Researcher: The target is the bacterial copper chaperone CopZ: MEKVKLNVKGMSCQHCVKAVESALEAIDGVSSVKVKLSSGTAVVLYDGAKTNVGALKAAINAQGYQAE

The starting antibody Fv, numbered sequentially along each chain, is: VH: QVQLVQSGAEVKKPGASVKVSCKASGYSLESSALSWVRQAPGQGIEWMGWIFSKYRYANYAQKVQGRVTMTTDRSTSTAYMDLRSLRSDDTAVYYCARWGFGPPDSPNSELGKQVWGQGTTVTVSS VL: DVVMTQSPLSLPVTLGQPASISCRSSQSLELGFGINKLNWFQQRPGQSPRRLIYKASILDSGVPDRFSGSGSGTDFTLKISRVEAEDVGFYYCMQDKNIRVTFGGGTKVEIK

Structure prediction before any mutation:
Amino acid sequence: MEKVKLNVKGMSCQHCVKAVESALEAIDGVSSVKVKLSSGTAVVLYDGAKTNVGALKAAINAQGYQAE
Amino acid sequence: QVQLVQSGAEVKKPGASVKVSCKASGYSLESSALSWVRQAPGQGIEWMGWIFSKYRYANYAQKVQGRVTMTTDRSTSTAYMDLRSLRSDDTAVYYCARWGFGPPDSPNSELGKQVWGQGTTVTVSS
Amino acid sequence: DVVMTQSPLSLPVTLGQPASISCRSSQSLELGFGINKLNWFQQRPGQSPRRLIYKASILDSGVPDRFSGSGSGTDFTLKISRVEAEDVGFYYCMQDKNIRVTFGGGTKVEIK
């Protein structure tokens, strides 16, 4: 299990948080997601054999947000 | 001013490959995902995949997984879709598109506006 | 993948009359707070597709207000309040809740 903290730009409300959470939770290999609106961050626990940070960032970007 | 301009029509034989180009002007390919879709004659729209050039990541539809590669060349602002092992049922019009998935709280931003290529006809016949 | 099913497949309409197109998804497209990741696209004959509606009900820039979208969860509807000649073409629903985007099979709108 690997852990990453991503900075997510563009979240301004709770449905933005839900969009990011849902997108990340849908990825095979993701075991937990914690998104904080106040800090604009997403902490993801994932199986590096099944997914990677690029895929996590792309899923966030697909919802209209920038991930760093 | 924002445009996606695609390469011209192609005729290929089964088993060959095709590489369709999509040149972006008026915006950076790194600023948003670029989708590729296709439409066979008389058929609906089929999504082929997205490329997220900022993250060096592409995600492909299950049906074409393993036969398609999507790339970008930042120096020429051009995206490419390479489809290999062509079959007759790959005959279609291929489009690149940015369809405007900007931040939900800024739906009218420049990145929220959709842009479509003009389409590239690929014909696969023996 | 999320399967998107449209009905009807063909919709002959009379100019000036309303039209309605249905879309069903195999999974809920809802995020909560009334947000649904459902889009409607139009493709006029000989043209590239264009998005009409996103988030199930929000009109895209430059789309006439005779178009409207409604629905939530797994059931969605596109309505044209008064069909005009320029509305002839194909209409597709599309979900973008998941990174693997899927389209419905399309509905042909034609003047009878």

Modeller: All structures and binding outcomes here are computed rather than measured.

Researcher: Can I order light isoleucine 35 to methionine with light isoleucine 99 to histidine without losing binding?

Modeller: No, predicted binding drops. Light Ile35 in CDR-L1 rests against target His15, and light Ile99 in CDR-L3 against target Ala58. The new design cannot be placed reliably on the target. Polar histidine may suit alanine's methyl group poorly, but either replacement could be responsible.

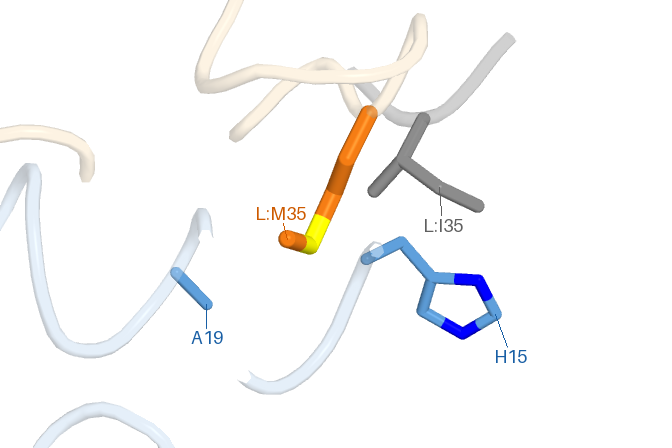
Light isoleucine 35 to methionine is overlaid on the earlier pose near target His15 and Ala19, with the old side chain gray, the new one orange and target residues blue. Only one of the repeated predictions is pictured each time, with dashes for its possible hydrogen bonds; the text follows the consensus of the predictions, so the two can differ.

Researcher: Is binding impaired by heavy phenylalanine 52 to aspartate with light lysine 97 to arginine?

Modeller: Yes, it is predicted to be impaired. Heavy Phe52 in CDR-H2 covers target Ala58, Asn61 and Ala62, while light Lys97 in CDR-L3 only grazes target Gln63. The new contacts are uncertain. Burying a charge against that largely nonpolar helix face is a plausible cost, though the two effects are not separated.

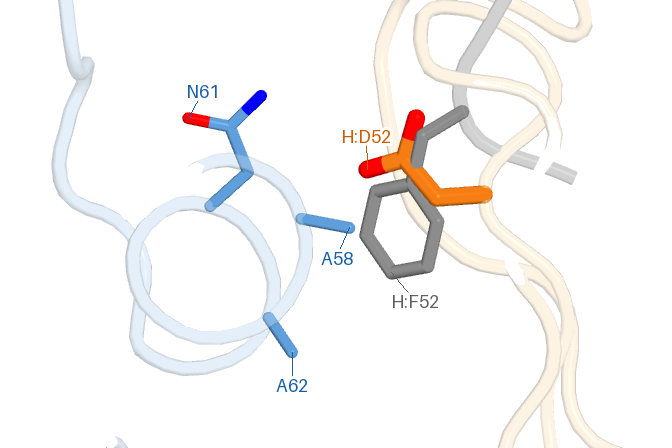
Heavy phenylalanine 52 to aspartate is shown with target Ala58, Asn61 and Ala62.

Researcher: Is heavy phenylalanine 52 to lysine an upgrade over the template, our best design so far?

Modeller: No, it is a large predicted downgrade, and no dependable binding pose emerges. This replacement comes alone, which suggests that a flexible, charged chain cannot stand in for the ring over target Ala58, Asn61 and Ala62.

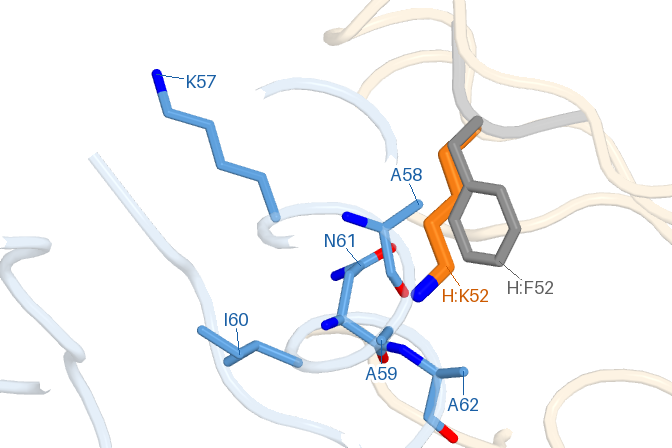
Heavy phenylalanine 52 to lysine is overlaid on the earlier pose beside target Lys57 through Ala62.

Researcher: Would heavy serine 28 to asparagine with heavy serine 31 to threonine give me a better binder?

Modeller: No, an equivalent one is expected. Both sit in CDR-H1, where neither residue at position 28 holds a lasting contact. Heavy Ser31 brushes target Gln66, and the threonine hydrogen-bonds to it through the backbone. That brings no clear gain, so the starting design remains the template.

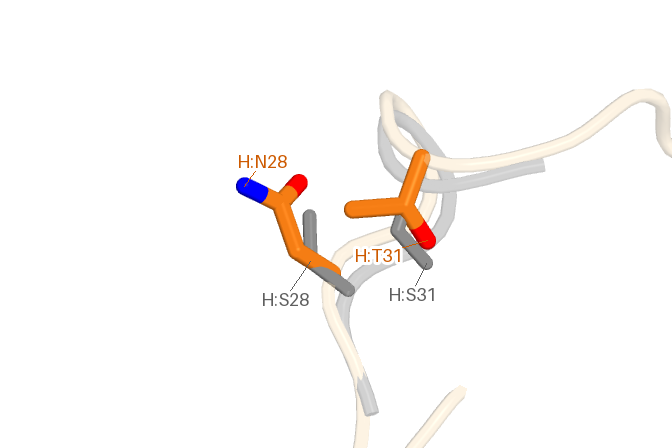
Heavy serine 31 to threonine and serine 28 to asparagine are shown, with no target residue near enough to draw.

Researcher: What does heavy phenylalanine 52 to tyrosine with heavy aspartate 105 to serine do to affinity?

Modeller: It sharply reduces predicted affinity. In the template, heavy Asp105 in CDR-H3 hydrogen-bonds to target Ser12. Serine may be too short to keep that bond, and tyrosine's hydroxyl may fit badly near target Ala58 and Ala62. Without a trustworthy pose, both remain guesses.

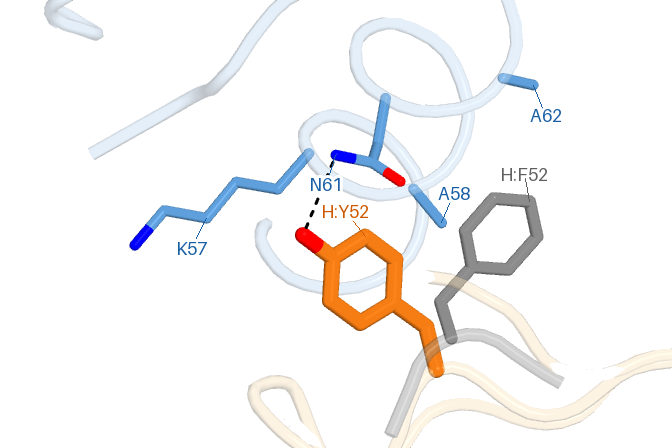
Heavy phenylalanine 52 to tyrosine is shown with target Lys57, Ala58, Asn61 and Ala62.

Researcher: Tag heavy tyrosine 57 to phenylalanine with heavy proline 104 to serine: better, worse or tie.

Modeller: Worse, by a wide predicted margin. Heavy Tyr57 in CDR-H2 lies across target Gly54, Ala55 and Ala58, and heavy Pro104 in CDR-H3 meets target Tyr65. The design gives up both a hydroxyl and a rigid ring suited to an aromatic partner. Its placement is unresolved, and either loss could matter.

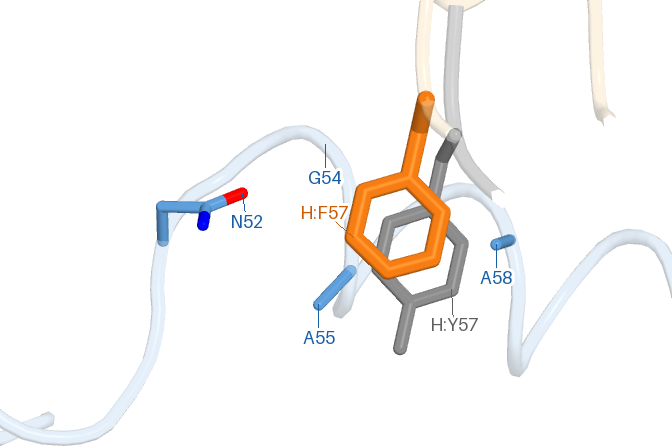
Heavy tyrosine 57 to phenylalanine is shown with target Asn52, Gly54, Ala55 and Ala58.

Researcher: Can I order heavy lysine 54 to serine without worrying about binding?

Modeller: No, binding is expected to fall. Heavy Lys54 in CDR-H2 just reaches target Gln66 and Glu68, and the serine design has no reliable pose. A long, positive side chain may be useful near that glutamate even with little direct contact.

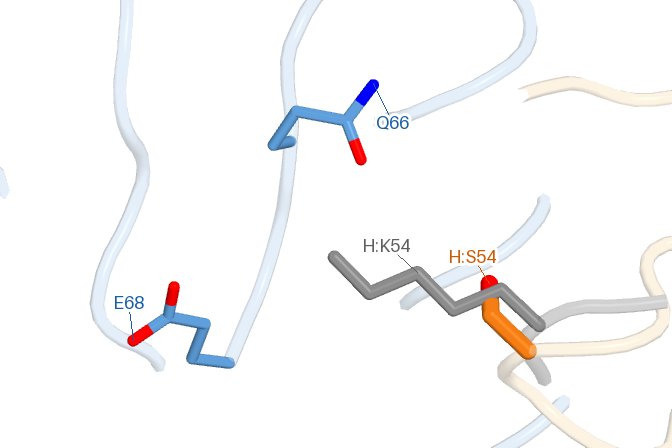
Heavy lysine 54 to serine is shown with target Gln66 and Glu68.

Researcher: Is binding impaired by light phenylalanine 33 to serine?

Modeller: Yes, modelled binding is severely impaired. Light Phe33 in CDR-L1 leans on target Gln14 and His15. Serine presumably gives up that packing with nothing in return, although the new complex is too uncertain to tell.

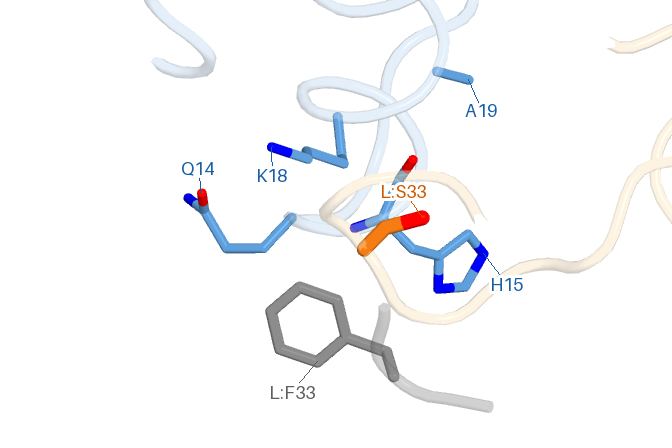
Light phenylalanine 33 to serine is overlaid on the earlier pose near target Gln14, His15, Lys18 and Ala19.

Researcher: Is heavy glycine 102 to proline an upgrade over the template?

Modeller: Yes, it is a predicted upgrade and becomes the template. Heavy Gly102 in CDR-H3 skims target Gly64, whereas the proline makes no consistent contact. Elsewhere, heavy Lys54 gains a salt bridge to target Glu68. Proline restricts the backbone, so it may hold the loop in a shape that suits binding.

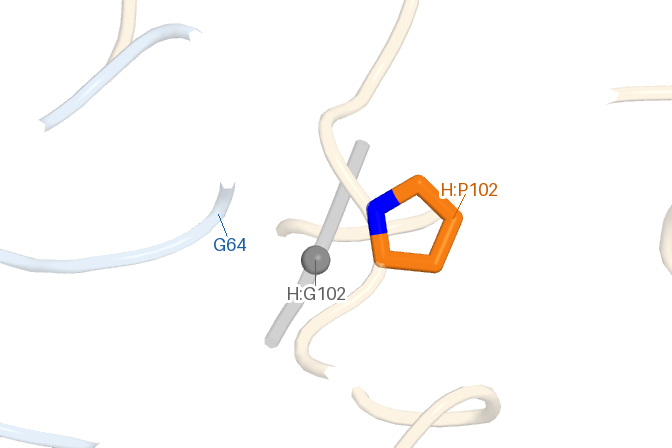
Heavy glycine 102 to proline is shown with target Gly64.

Researcher: Would ordering heavy glycine 112 to tyrosine give me a better binder than I have now?

Modeller: No, a worse one is predicted. Neither residue at this CDR-H3 position keeps hold of the target, but the salt bridge from heavy Lys54 to target Glu68 disappears. The added bulk may shift the fit indirectly.

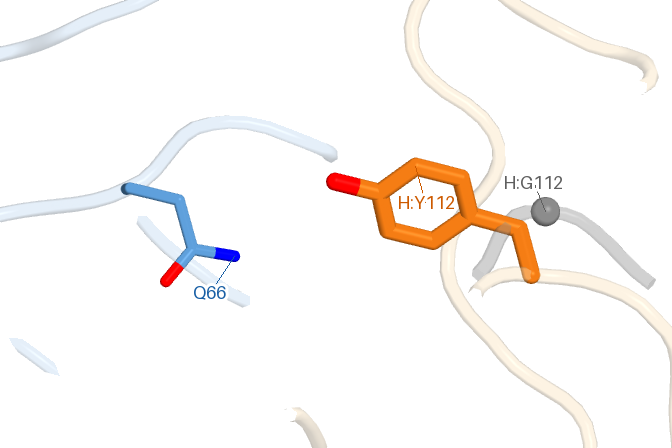
Heavy glycine 112 to tyrosine is shown with target Gln66.

Researcher: What does light phenylalanine 33 to glycine do to affinity?

Modeller: It raises computed affinity, and the template now carries it alongside heavy Pro102. The ring, by this stage resting on target Lys18, gives way to faint contacts with target His15 and Lys18. The backbone of light Gly32 gains a hydrogen bond to target Ser22, and light Lys37 gains one to the backbone of target Ala62, although heavy Lys54 loses its salt bridge. Since serine fares badly here, on the earlier template, the benefit may come from glycine's backbone freedom more than from small size.

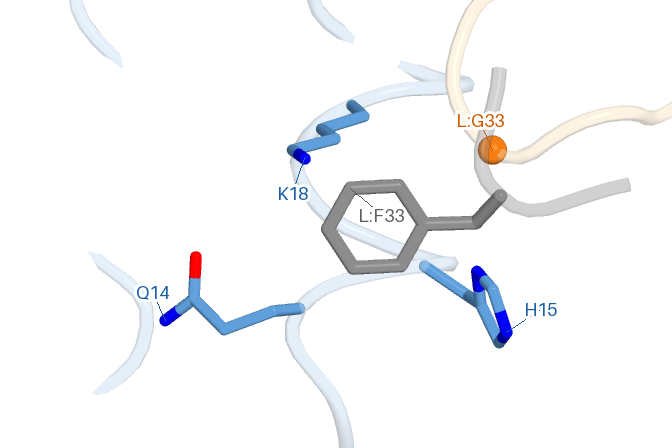
Light phenylalanine 33 to glycine is shown with target Gln14, His15 and Lys18.

Researcher: Tag light asparagine 98 to arginine: better, worse or tie.

Modeller: Worse, in the prediction. Light Asn98 in CDR-L3 has no persistent partner on the target, and arginine only brushes target Ala26. These contacts do not explain the drop.

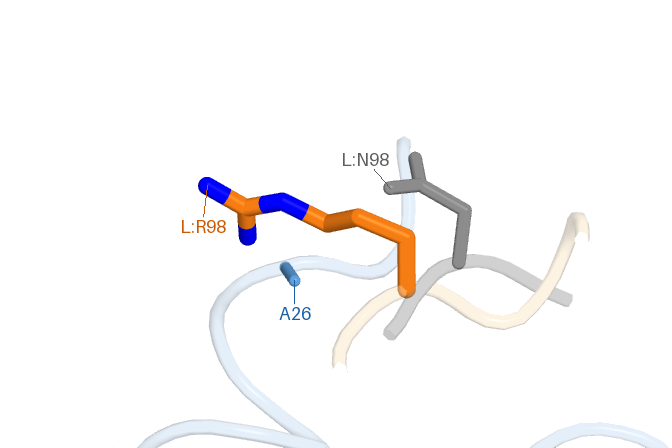
Light asparagine 98 to arginine is shown with target Ala26.

Researcher: Can I order heavy lysine 54 to arginine without losing binding?

Modeller: No, predicted binding weakens. Lysine hydrogen-bonds to target Gln66 in this template, and so does arginine. With both charge and bond retained, the contacts offer no reason for the loss.

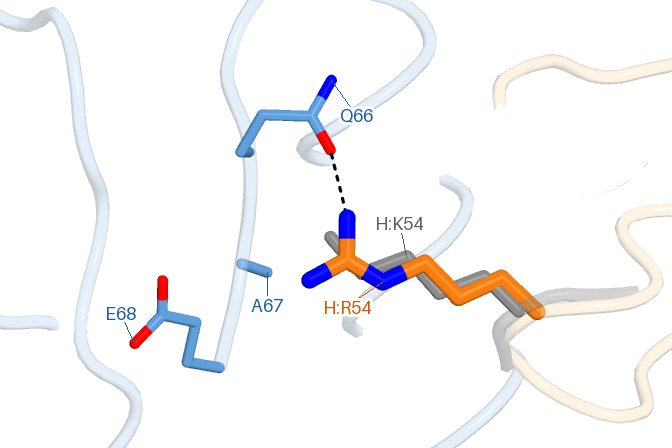
Heavy lysine 54 to arginine is shown with target Gln66, Ala67 and Glu68.

Researcher: Is binding impaired by heavy phenylalanine 101 to asparagine with light glycine 33 to aspartate?

Modeller: Yes, computed binding is greatly impaired. Heavy Phe101 in CDR-H3 presses on target Ala62, and light Gly33 lightly meets target His15 and Lys18. The new design has no convincing placement. Losing hydrophobic cover over the alanine, losing glycine's flexibility, or both could account for it.

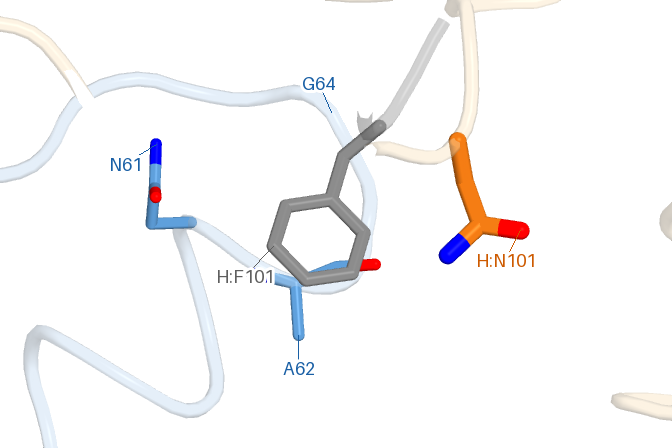
Heavy phenylalanine 101 to asparagine is overlaid on the earlier pose near target Asn61, Ala62 and Gly64.

Researcher: Is light isoleucine 35 to valine an upgrade?

Modeller: No, it is predicted to be a sideways move, and the template keeps isoleucine. Both side chains only graze target Ala19, so the extra carbon probably contributes little.

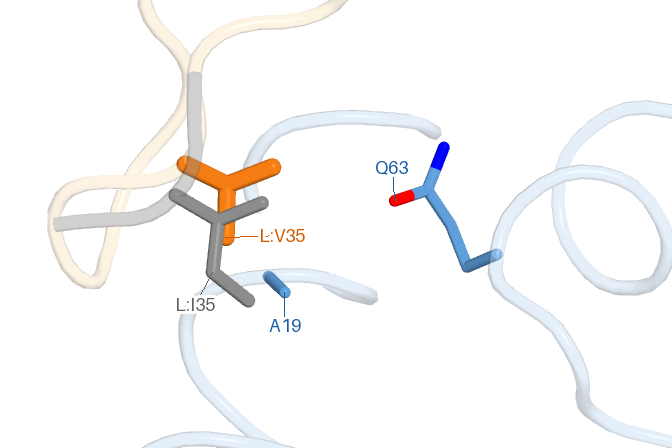
Light isoleucine 35 to valine is shown with target Ala19 and Gln63.

Researcher: Would heavy proline 103 to serine with light glycine 33 to aspartate give me a better binder?

Modeller: No, a worse one is expected. Heavy Pro103 in CDR-H3 hardly meets target Gly64, while serine settles against target Gly64 and Tyr65. Light residue 33 shifts its faint contacts from target His15 and Lys18 to Lys18, Ala19 and Ser22, and light Ile35 closes onto target Ala19. However, light Lys37 loses its bond to the backbone of target Ala62. That loss or altered loop shapes may outweigh the added packing, with neither replacement singled out.

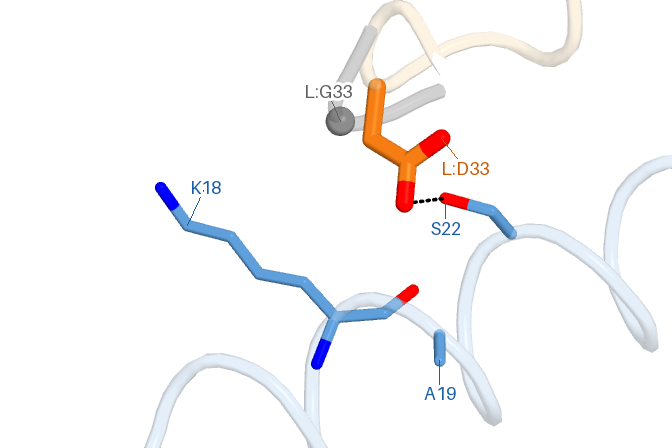
Light glycine 33 to aspartate is shown near target Lys18, Ala19 and Ser22, with the old binder overlaid on the new pose.

Researcher: What does heavy lysine 54 to arginine with light isoleucine 99 to leucine do to affinity?

Modeller: It raises predicted affinity, and both replacements are kept. Heavy Arg54 trades lysine's hydrogen bond to target Gln66 for glancing contacts with target Gln66, Ala67 and Glu68. Light Ile99 has no stable contact in the template, whereas leucine nestles against target Ala55 and Ala58. Arginine alone is worse on the same template, which points to leucine, whose different branching may reach the alanines better. Its effect without arginine is unknown.

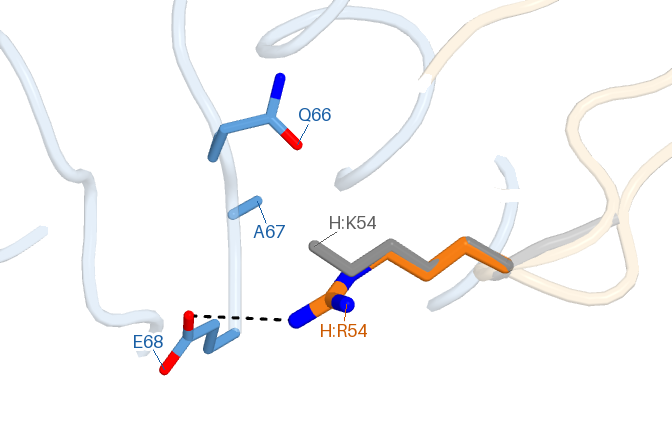
Heavy lysine 54 to arginine is shown beside target Gln66, Ala67 and Glu68.

Researcher: Which design is best overall?

Modeller: The one carrying heavy Arg54 and Pro102 with light Gly33 and Leu99. Its interface is modelled with confidence, and it is predicted to bind far better than the start. Its sequence is: VH: QVQLVQSGAEVKKPGASVKVSCKASGYSLESSALSWVRQAPGQGIEWMGWIFSRYRYANYAQKVQGRVTMTTDRSTSTAYMDLRSLRSDDTAVYYCARWGFPPPDSPNSELGKQVWGQGTTVTVSS VL: DVVMTQSPLSLPVTLGQPASISCRSSQSLELGGGINKLNWFQQRPGQSPRRLIYKASILDSGVPDRFSGSGSGTDFTLKISRVEAEDVGFYYCMQDKNLRVTFGGGTKVEIK

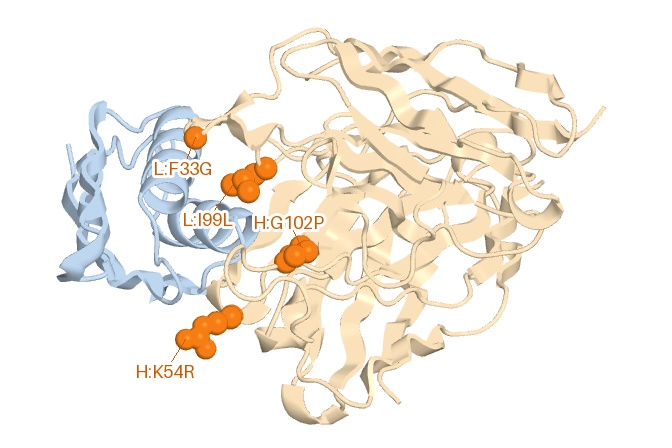
The whole final complex has the target in pale blue, the binder in pale orange and side chains that differ from the start as orange spheres.

Researcher: What does this target want from a binder?

Modeller: The predictions favor aromatic and aliphatic cover over the alanine-rich target helix from Gly54 to Ala62, supplied by heavy Phe52, Tyr55, Tyr57 and Phe101 and light Leu99. Nearby, heavy Pro104 meets target Tyr65, and light Leu31 rests on target Ser22 and Ala23.

Hydrogen bonds surround that patch. Heavy Tyr55 and light Lys37 reach the target backbone at Ala67 and Ala62 respectively, heavy Asp105 reaches target Ser12, and the light Gly32 backbone reaches target Ser22. Loop shape also appears to matter, with rigid proline favored at heavy 102 and flexible glycine at light 33. Heavy 54 seems to prefer a long, positive side chain, though arginine comes out ahead only alongside light Leu99.

The predictions argue against charge at heavy 52, serine at heavy 54 or light 33, tyrosine at heavy 112 and arginine at light 98. They also discourage aspartate at light 33 and small polar replacements at heavy 101 and 103 to 105, though that evidence comes only from paired replacements.